# Nanobody mutations at a helical face of an acyl carrier protein

The surface covered by the nanobody was a largely hydrophobic helical face, bordered by loops and acidic side chains, on an acyl carrier protein from Paenibacillaceae. All structures and binding outcomes described here were computational predictions, not measurements.

Target sequence: MNDVKQVIREVLQELAAGIETNELSDDTLLADLGIDSIKYVELLVQIEEKCNIIFDESDLGVESLRNFGDLAALVNKSIVSGQVN

Starting nanobody sequence: QVQLQESGGGLVQPGGSLRLSCTASESILRLIEVGWYRQISGKERELVARIIIVFDTIDYSDSVKGRFTITRDNTKNTVYLQMNSLKRGDTAVYYCNALRFRRRSDLNIWGQGTQVTVSS

Structure prediction before any mutation:
Amino acid sequence: MNDVKQVIREVLQELAAGIETNELSDDTLLADLGIDSIKYVELLVQIEEKCNIIFDESDLGVESLRNFGDLAALVNKSIVSGQVN
Amino acid sequence: QVQLQESGGGLVQPGGSLRLSCTASESILRLIEVGWYRQISGKERELVARIIIVFDTIDYSDSVKGRFTITRDNTKNTVYLQMNSLKRGDTAVYYCNALRFRRRSDLNIWGQGTQVTVSS
């Protein structure tokens, strides 16, 4: 139902077919995924679309968003913020 | 809104050096990438060098490798382009560029440009 990590894995598989998405750990760095900056933007856009969320731009800095676990946490945060109303 | 302010252009002889600065109005750590493009008269803008902030990697065009160095100072929100061994073919307007994530607006932010002229 709300398996945000599975959504992220599905998007990554579509963007870069060579990635072993089932073996991604929370500590896996986003920099190590083998995607370029344009695919990184597309990753974020597709997550927004699939999860029906809008990321807060202030949460997208590298100080807060370094690894797969950080991305999953951001997606969960954004879902919860959208449901608070 | 992020704004980019360039400085450091000018006139220099072949073999000389210049250092360009680009200061962002907000933290560069929130950007996807920041770098330099140039427009040689009569040509389209081309990449010179960029820092991919989100991955902490650097891209250089083949024409400047070994001669130009891009660096940053995160505390000053500034990116520098050190240009050494300048050639007449480096004459161009140099633009700072940043890529940021915004769903509803243009991702690219451009500075106004600074002229670099290499002439004897």

Residues were numbered sequentially along each chain, not by an antibody scheme, and all mutations were in the binder. Each variant was built on and compared with the baseline, the best design up to that point.

## The hydrophobic face and its borders

Against the starting baseline, p.Val54Glu/p.Phe101Tyr lost on predicted binding. In CDR2, Glu54 kept valine's contact with target Tyr40 and added a hydrogen bond to it. In CDR3, Tyr101 stayed on the target's Val41, Leu44, Val45 and Leu60 and hydrogen-bonded to its Glu48, but left its Phe55. Placing a carboxylate against an acidic protein may have outweighed the new bonds, although the mutations were not separated.

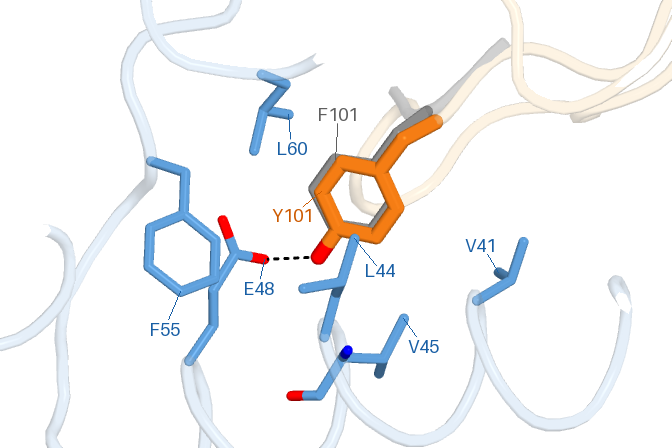
Position 101 in p.Phe101Tyr, with the old side chain gray, the new one orange, and target Val41, Leu44, Val45, Glu48, Phe55 and Leu60 blue. The close-ups each come from a single predicted structure, whose polar contacts are dashed; the text goes by what most predictions agree on, which may be fewer bonds.

The mutation p.Phe55Met was predicted to be unfavorable for binding. The binder's Phe55, in CDR2, had lain against target Leu30, Ala31, Ile35, Asp36 and Tyr40, whereas methionine reached neither Leu30 nor Asp36. A broad, rigid ring apparently covered this patch better than a flexible chain.

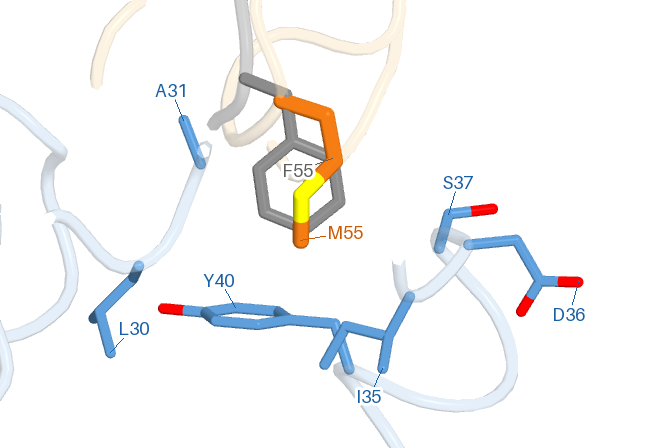
The p.Phe55Met site with target Leu30, Ala31, Ile35, Asp36, Ser37 and Tyr40.

With p.Arg30Gln/p.Ser105Gly, predicted binding improved, and this variant became the baseline. In CDR1, Arg30 had grazed target Ser58 and Gly61, and glutamine extended that faint contact to Glu57 and Leu60. CDR3 position 105 had no lasting contact as either residue. These small differences did not explain the gain.

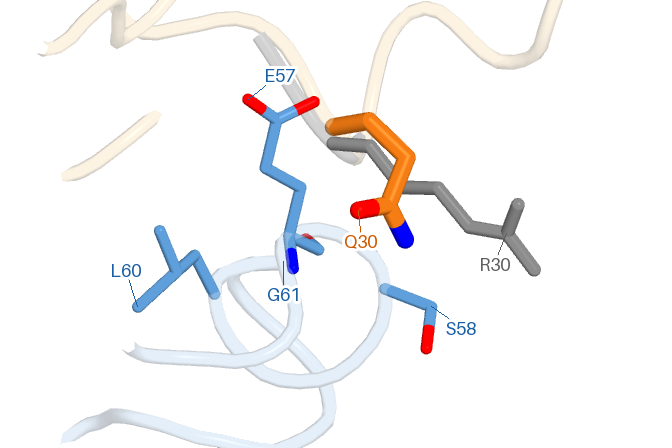
The p.Arg30Gln site with target Glu57, Ser58, Leu60 and Gly61.

For p.Ile53Val/p.Phe101Ile, modelled affinity was lower than the baseline's. Shortening CDR2 residue 53 loosened its contact with target Val62. Ile101 retained target Val41, Leu44 and Leu60 but not Val45 or Glu48, and binder Arg103 lost its salt bridge to Glu48. The smaller side chains probably left the surface underfilled.

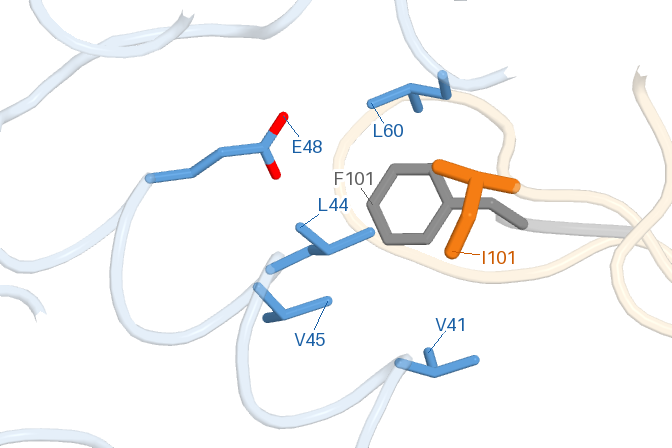
The p.Phe101Ile site with target Val41, Leu44, Val45, Glu48 and Leu60.

The pair p.Ile58Thr/p.Phe101Tyr was expected to leave the binder holding the target more tightly, and it was carried forward. CDR2 position 58 made no persistent contact before or after. Tyr101 preserved the ring's packing and added hydrogen bonds to target Glu48 and the Val45 backbone, although binder Arg100 lost its salt bridge to target Glu57. Tyrosine plausibly suited a hydrophobic site with a polar edge, which cast suspicion on Glu54 in the earlier pairing, but Thr58 could also have contributed.

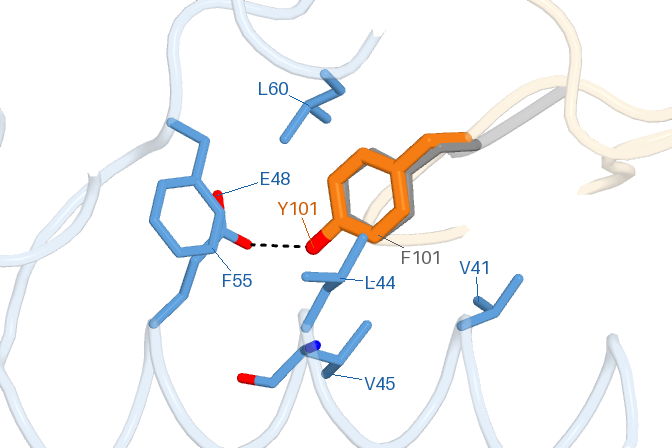
The p.Phe101Tyr site with target Val41, Leu44, Val45, Glu48, Phe55 and Leu60.

## The acidic rim and the Val62 loop

Against this baseline, p.Leu29Tyr/p.Tyr101Phe was predicted to bind less well. In CDR1, Tyr29 still rested on target Val62 and Glu63 but lacked leucine's backbone-to-backbone hydrogen bond with Val62. Phe101 gave up both of tyrosine's hydrogen bonds. Either loss could have mattered, and the return of the salt bridge from binder Arg100 to target Glu57 evidently did not compensate.

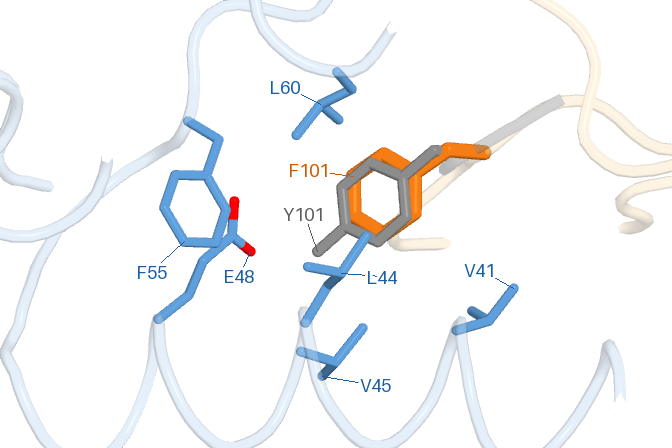
The p.Tyr101Phe site with target Val41, Leu44, Val45, Glu48, Phe55 and Leu60.

The variant p.Gln30Lys/p.Leu107His was computed to be unfavorable. Gln30 had brushed target Glu57, Ser58 and Gly61, while lysine brushed only Gly61 and found no acidic partner. In CDR3, His107 took over leucine's contact with target Val41, perhaps a poorer match because histidine is more polar.

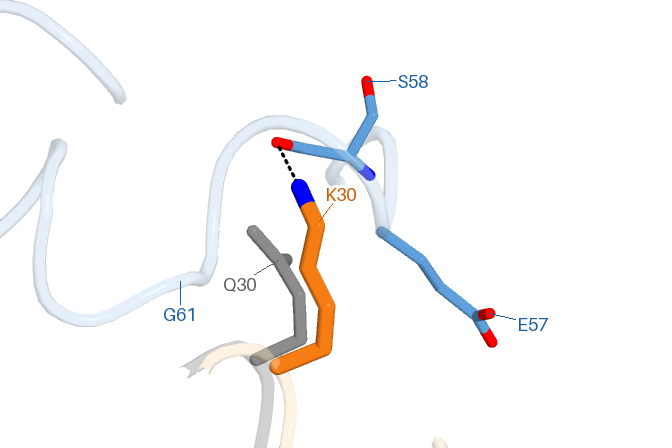
The p.Gln30Lys site with target Glu57, Ser58 and Gly61.

With p.Arg102Phe alone, predicted binding improved, giving a new baseline. This CDR3 arginine had formed a salt bridge with target Glu57 in the starting design, but by now only skimmed target Val45. Phenylalanine lay against Glu57, presumably on the glutamate's methylene groups. Binder Arg103 traded target Glu48 for Ile54, binder Val54 reached target Val62, and Tyr101 gained a hydrogen bond to the target's Leu44 backbone. Replacing a poorly engaged charge with a ring seemed to reseat the surrounding interface.

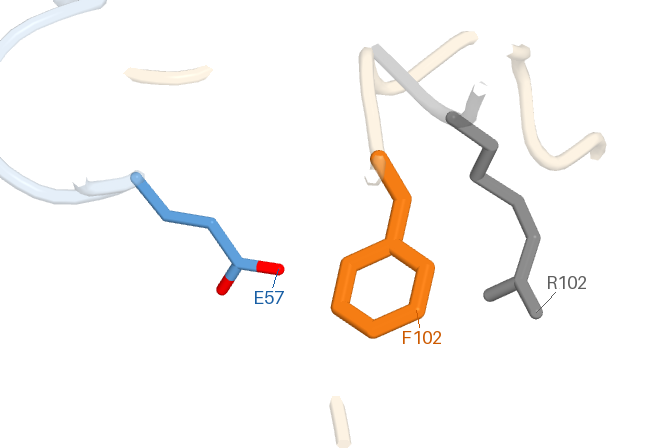
The p.Arg102Phe site with target Glu57.

For p.Leu29Phe/p.Arg103Thr, expected affinity fell sharply. Phe29 kept leucine's contacts with target Val62 and Glu63, and Thr103 still touched target Ile54. The losses lay elsewhere: binder Gln30 lost a hydrogen bond it had acquired to the target's Gly61 backbone, binder Val54 left target Val62, and Phe102 left target Glu57. One or both mutations may have shifted the neighboring loops.

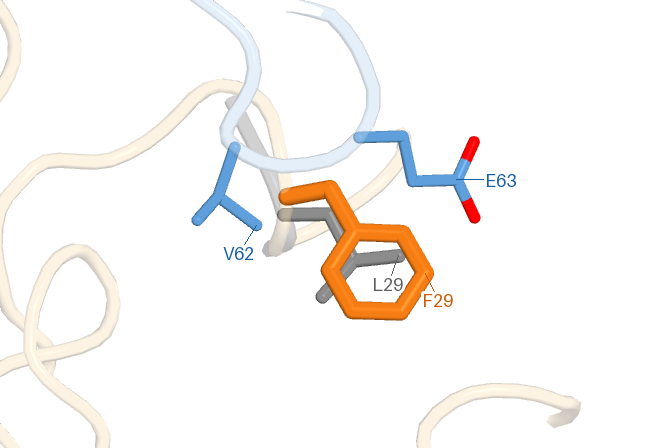
The p.Leu29Phe site with target Val62 and Glu63.

The pair p.Gln30Gly/p.Phe102Leu was predicted to loosen the binder's hold. Glycine could not reproduce the Gln30 hydrogen bond to target Gly61, and leucine only grazed target Glu57, where the ring had packed. Both replacements appeared to lack the necessary reach.

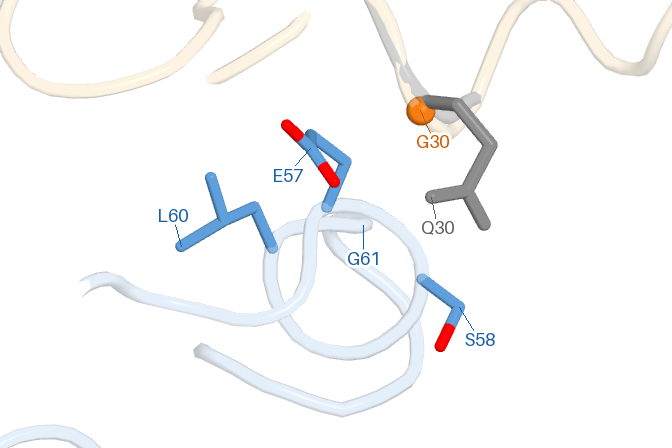
The p.Gln30Gly site with target Glu57, Ser58, Leu60 and Gly61.

Against the same baseline, p.Ile53Tyr/p.Arg100Tyr lost by a wide margin on modelled binding. Tyr53, like isoleucine by this stage, made only glancing contact with target Val62. In CDR3, Tyr100 gave up arginine's salt bridge to target Glu57 and found no substitute. Binder Leu29 and Val54 also stopped packing against target Val62, and Gln30 lost its bond to target Gly61, so the cost may have extended beyond the missing charge.

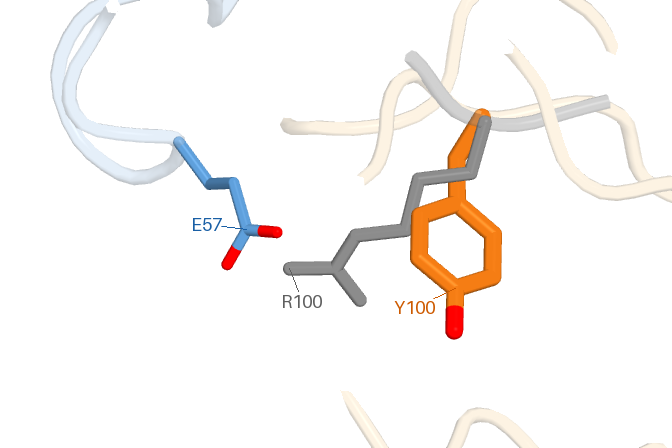
The p.Arg100Tyr site with target Glu57.

The variant p.Val54Pro/p.Phe102Ser was predicted to be strongly unfavorable. Proline kept target Tyr40 but lost Val62, and serine lost the ring's contact with target Glu57. Binder Tyr101 also shed its hydrogen bonds to the target backbone. Reduced packing and proline's backbone constraint were both plausible causes, and a restored salt bridge from binder Arg103 to target Glu48 did not rescue the variant.

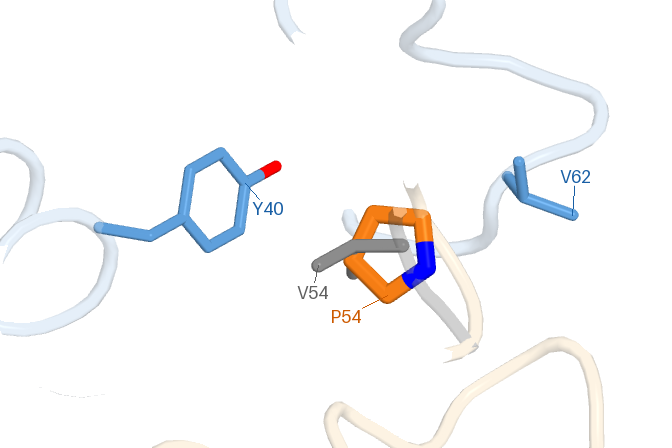
The p.Val54Pro site with target Tyr40 and Val62.

With p.Phe102Leu/p.Asp106Tyr, computed binding deteriorated. Leu102 again scarcely reached target Glu57, and binder Val54 slipped off target Val62. In CDR3, Tyr106 touched target Val41 as aspartate had, gaining no partner for its extra bulk. This repeat loss with Leu102 supported a preference for the ring, without isolating it.

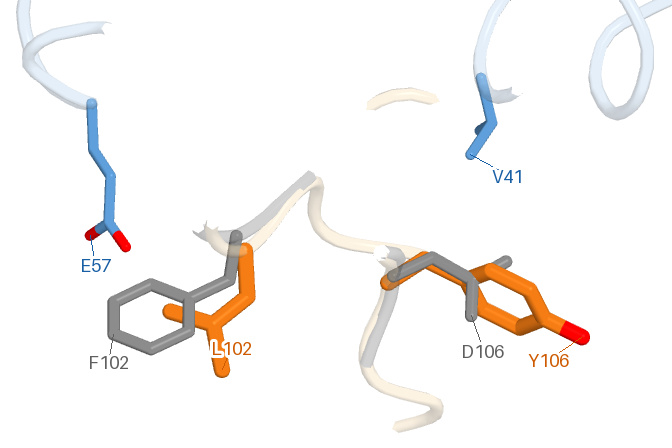
The p.Phe102Leu/p.Asp106Tyr sites with target Val41 and Glu57.

For p.Leu29Arg alone, modelled affinity was lowered. Arginine retained the backbone hydrogen bond to target Val62 and the packing on Val62 and Glu63, and even added a salt bridge to Glu63. The contacts therefore did not explain the loss. An exposed ion pair may have been worth less than leucine's compact hydrophobic fit.

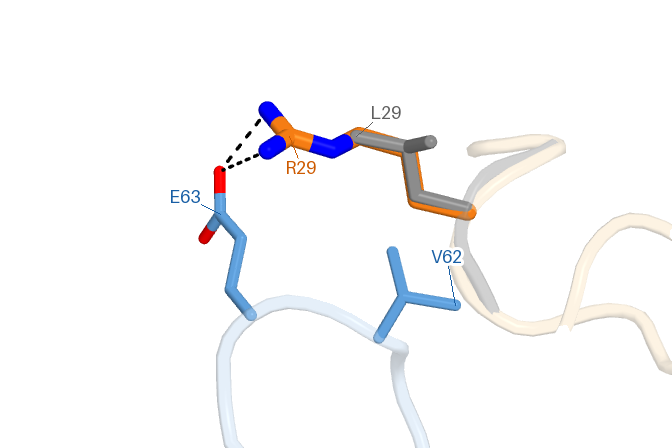
The p.Leu29Arg site with target Val62 and Glu63.

## The two ends of the Ser37–Glu49 helix

The pair p.Glu33Gly/p.Val54Leu was expected to leave the binder holding the target far less tightly. In CDR1, glycine removed the Glu33 hydrogen bond to target Ser37. Leu54 added target Leu30 to valine's contacts, but the neighboring binder Phe55 lost target Leu30, Ile35 and Tyr40. The longer leucine may have displaced that ring, compounding the loss of a polar anchor.

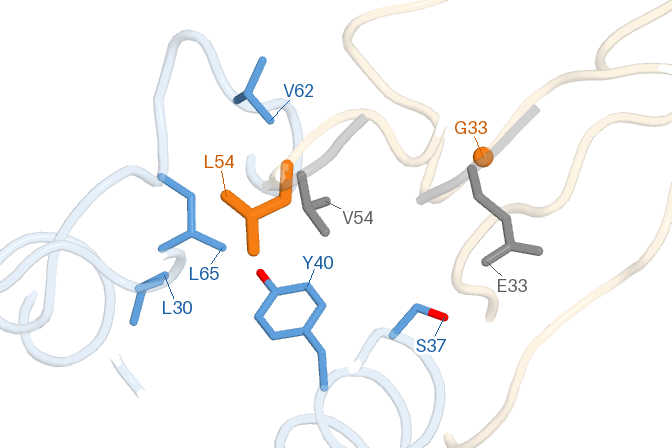
The p.Glu33Gly/p.Val54Leu sites with target Leu30, Ser37, Tyr40, Val62 and Leu65.

Against the baseline, p.Leu29Ser/p.Arg104Gly lost heavily on predicted binding. Ser29 kept the backbone bond to target Val62 but none of leucine's packing. In CDR3, Arg104 had hydrogen-bonded to target Glu48, Asn52 and Ile53 while lying against Glu48, Glu49 and Ile54, whereas glycine merely brushed Val45 and Glu48. Two separate edges of the interface were stripped at once, so their shares of the loss remained unknown.

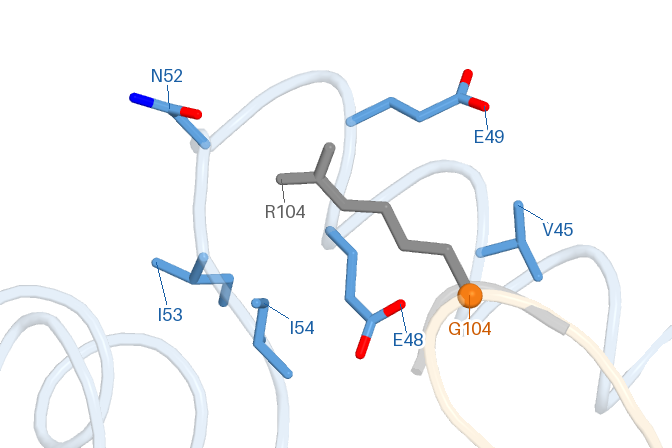
The p.Arg104Gly site with target Val45, Glu48, Glu49, Asn52, Ile53 and Ile54.

## The interface as a whole

The best design carried p.Arg30Gln/p.Ile58Thr/p.Phe101Tyr/p.Arg102Phe/p.Ser105Gly. It was predicted to bind far better than the starting nanobody, and its interface was modelled with confidence.

Final nanobody sequence: QVQLQESGGGLVQPGGSLRLSCTASESILQLIEVGWYRQISGKERELVARIIIVFDTTDYSDSVKGRFTITRDNTKNTVYLQMNSLKRGDTAVYYCNALRYFRRGDLNIWGQGTQVTVSS

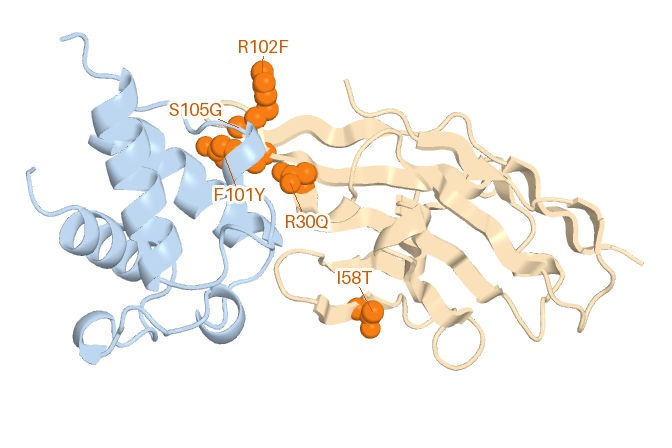
The final complex, with the target pale blue, the binder pale orange, and side chains differing from the start as orange spheres.

The predictions favored aromatic rings at three binder positions: Phe55 on the target patch around Ile35 and Tyr40, Tyr101 on the helical face with hydrogen bonds at its edge, and Phe102 against target Glu57. Beside target Val62 they favored compact hydrophobic residues, namely Leu29 and Val54. Polar residues were retained where they had specific partners: binder Gln30 with target Gly61, Glu33 with Ser37, Arg100 with Glu57, and Arg104 with the turn from Glu48 to Ile54. Only positions 29, 55 and 102 were tested singly, so the other preferences were less certain.

The predictions argued against giving up the rings, cutting polar anchors down to glycine, replacing Leu29 with an aromatic, charged or small residue, and placing glutamate, proline or leucine at position 54. Despite the target's acidity, they favored close packing and well-placed hydrogen bonds over simply adding positive charge.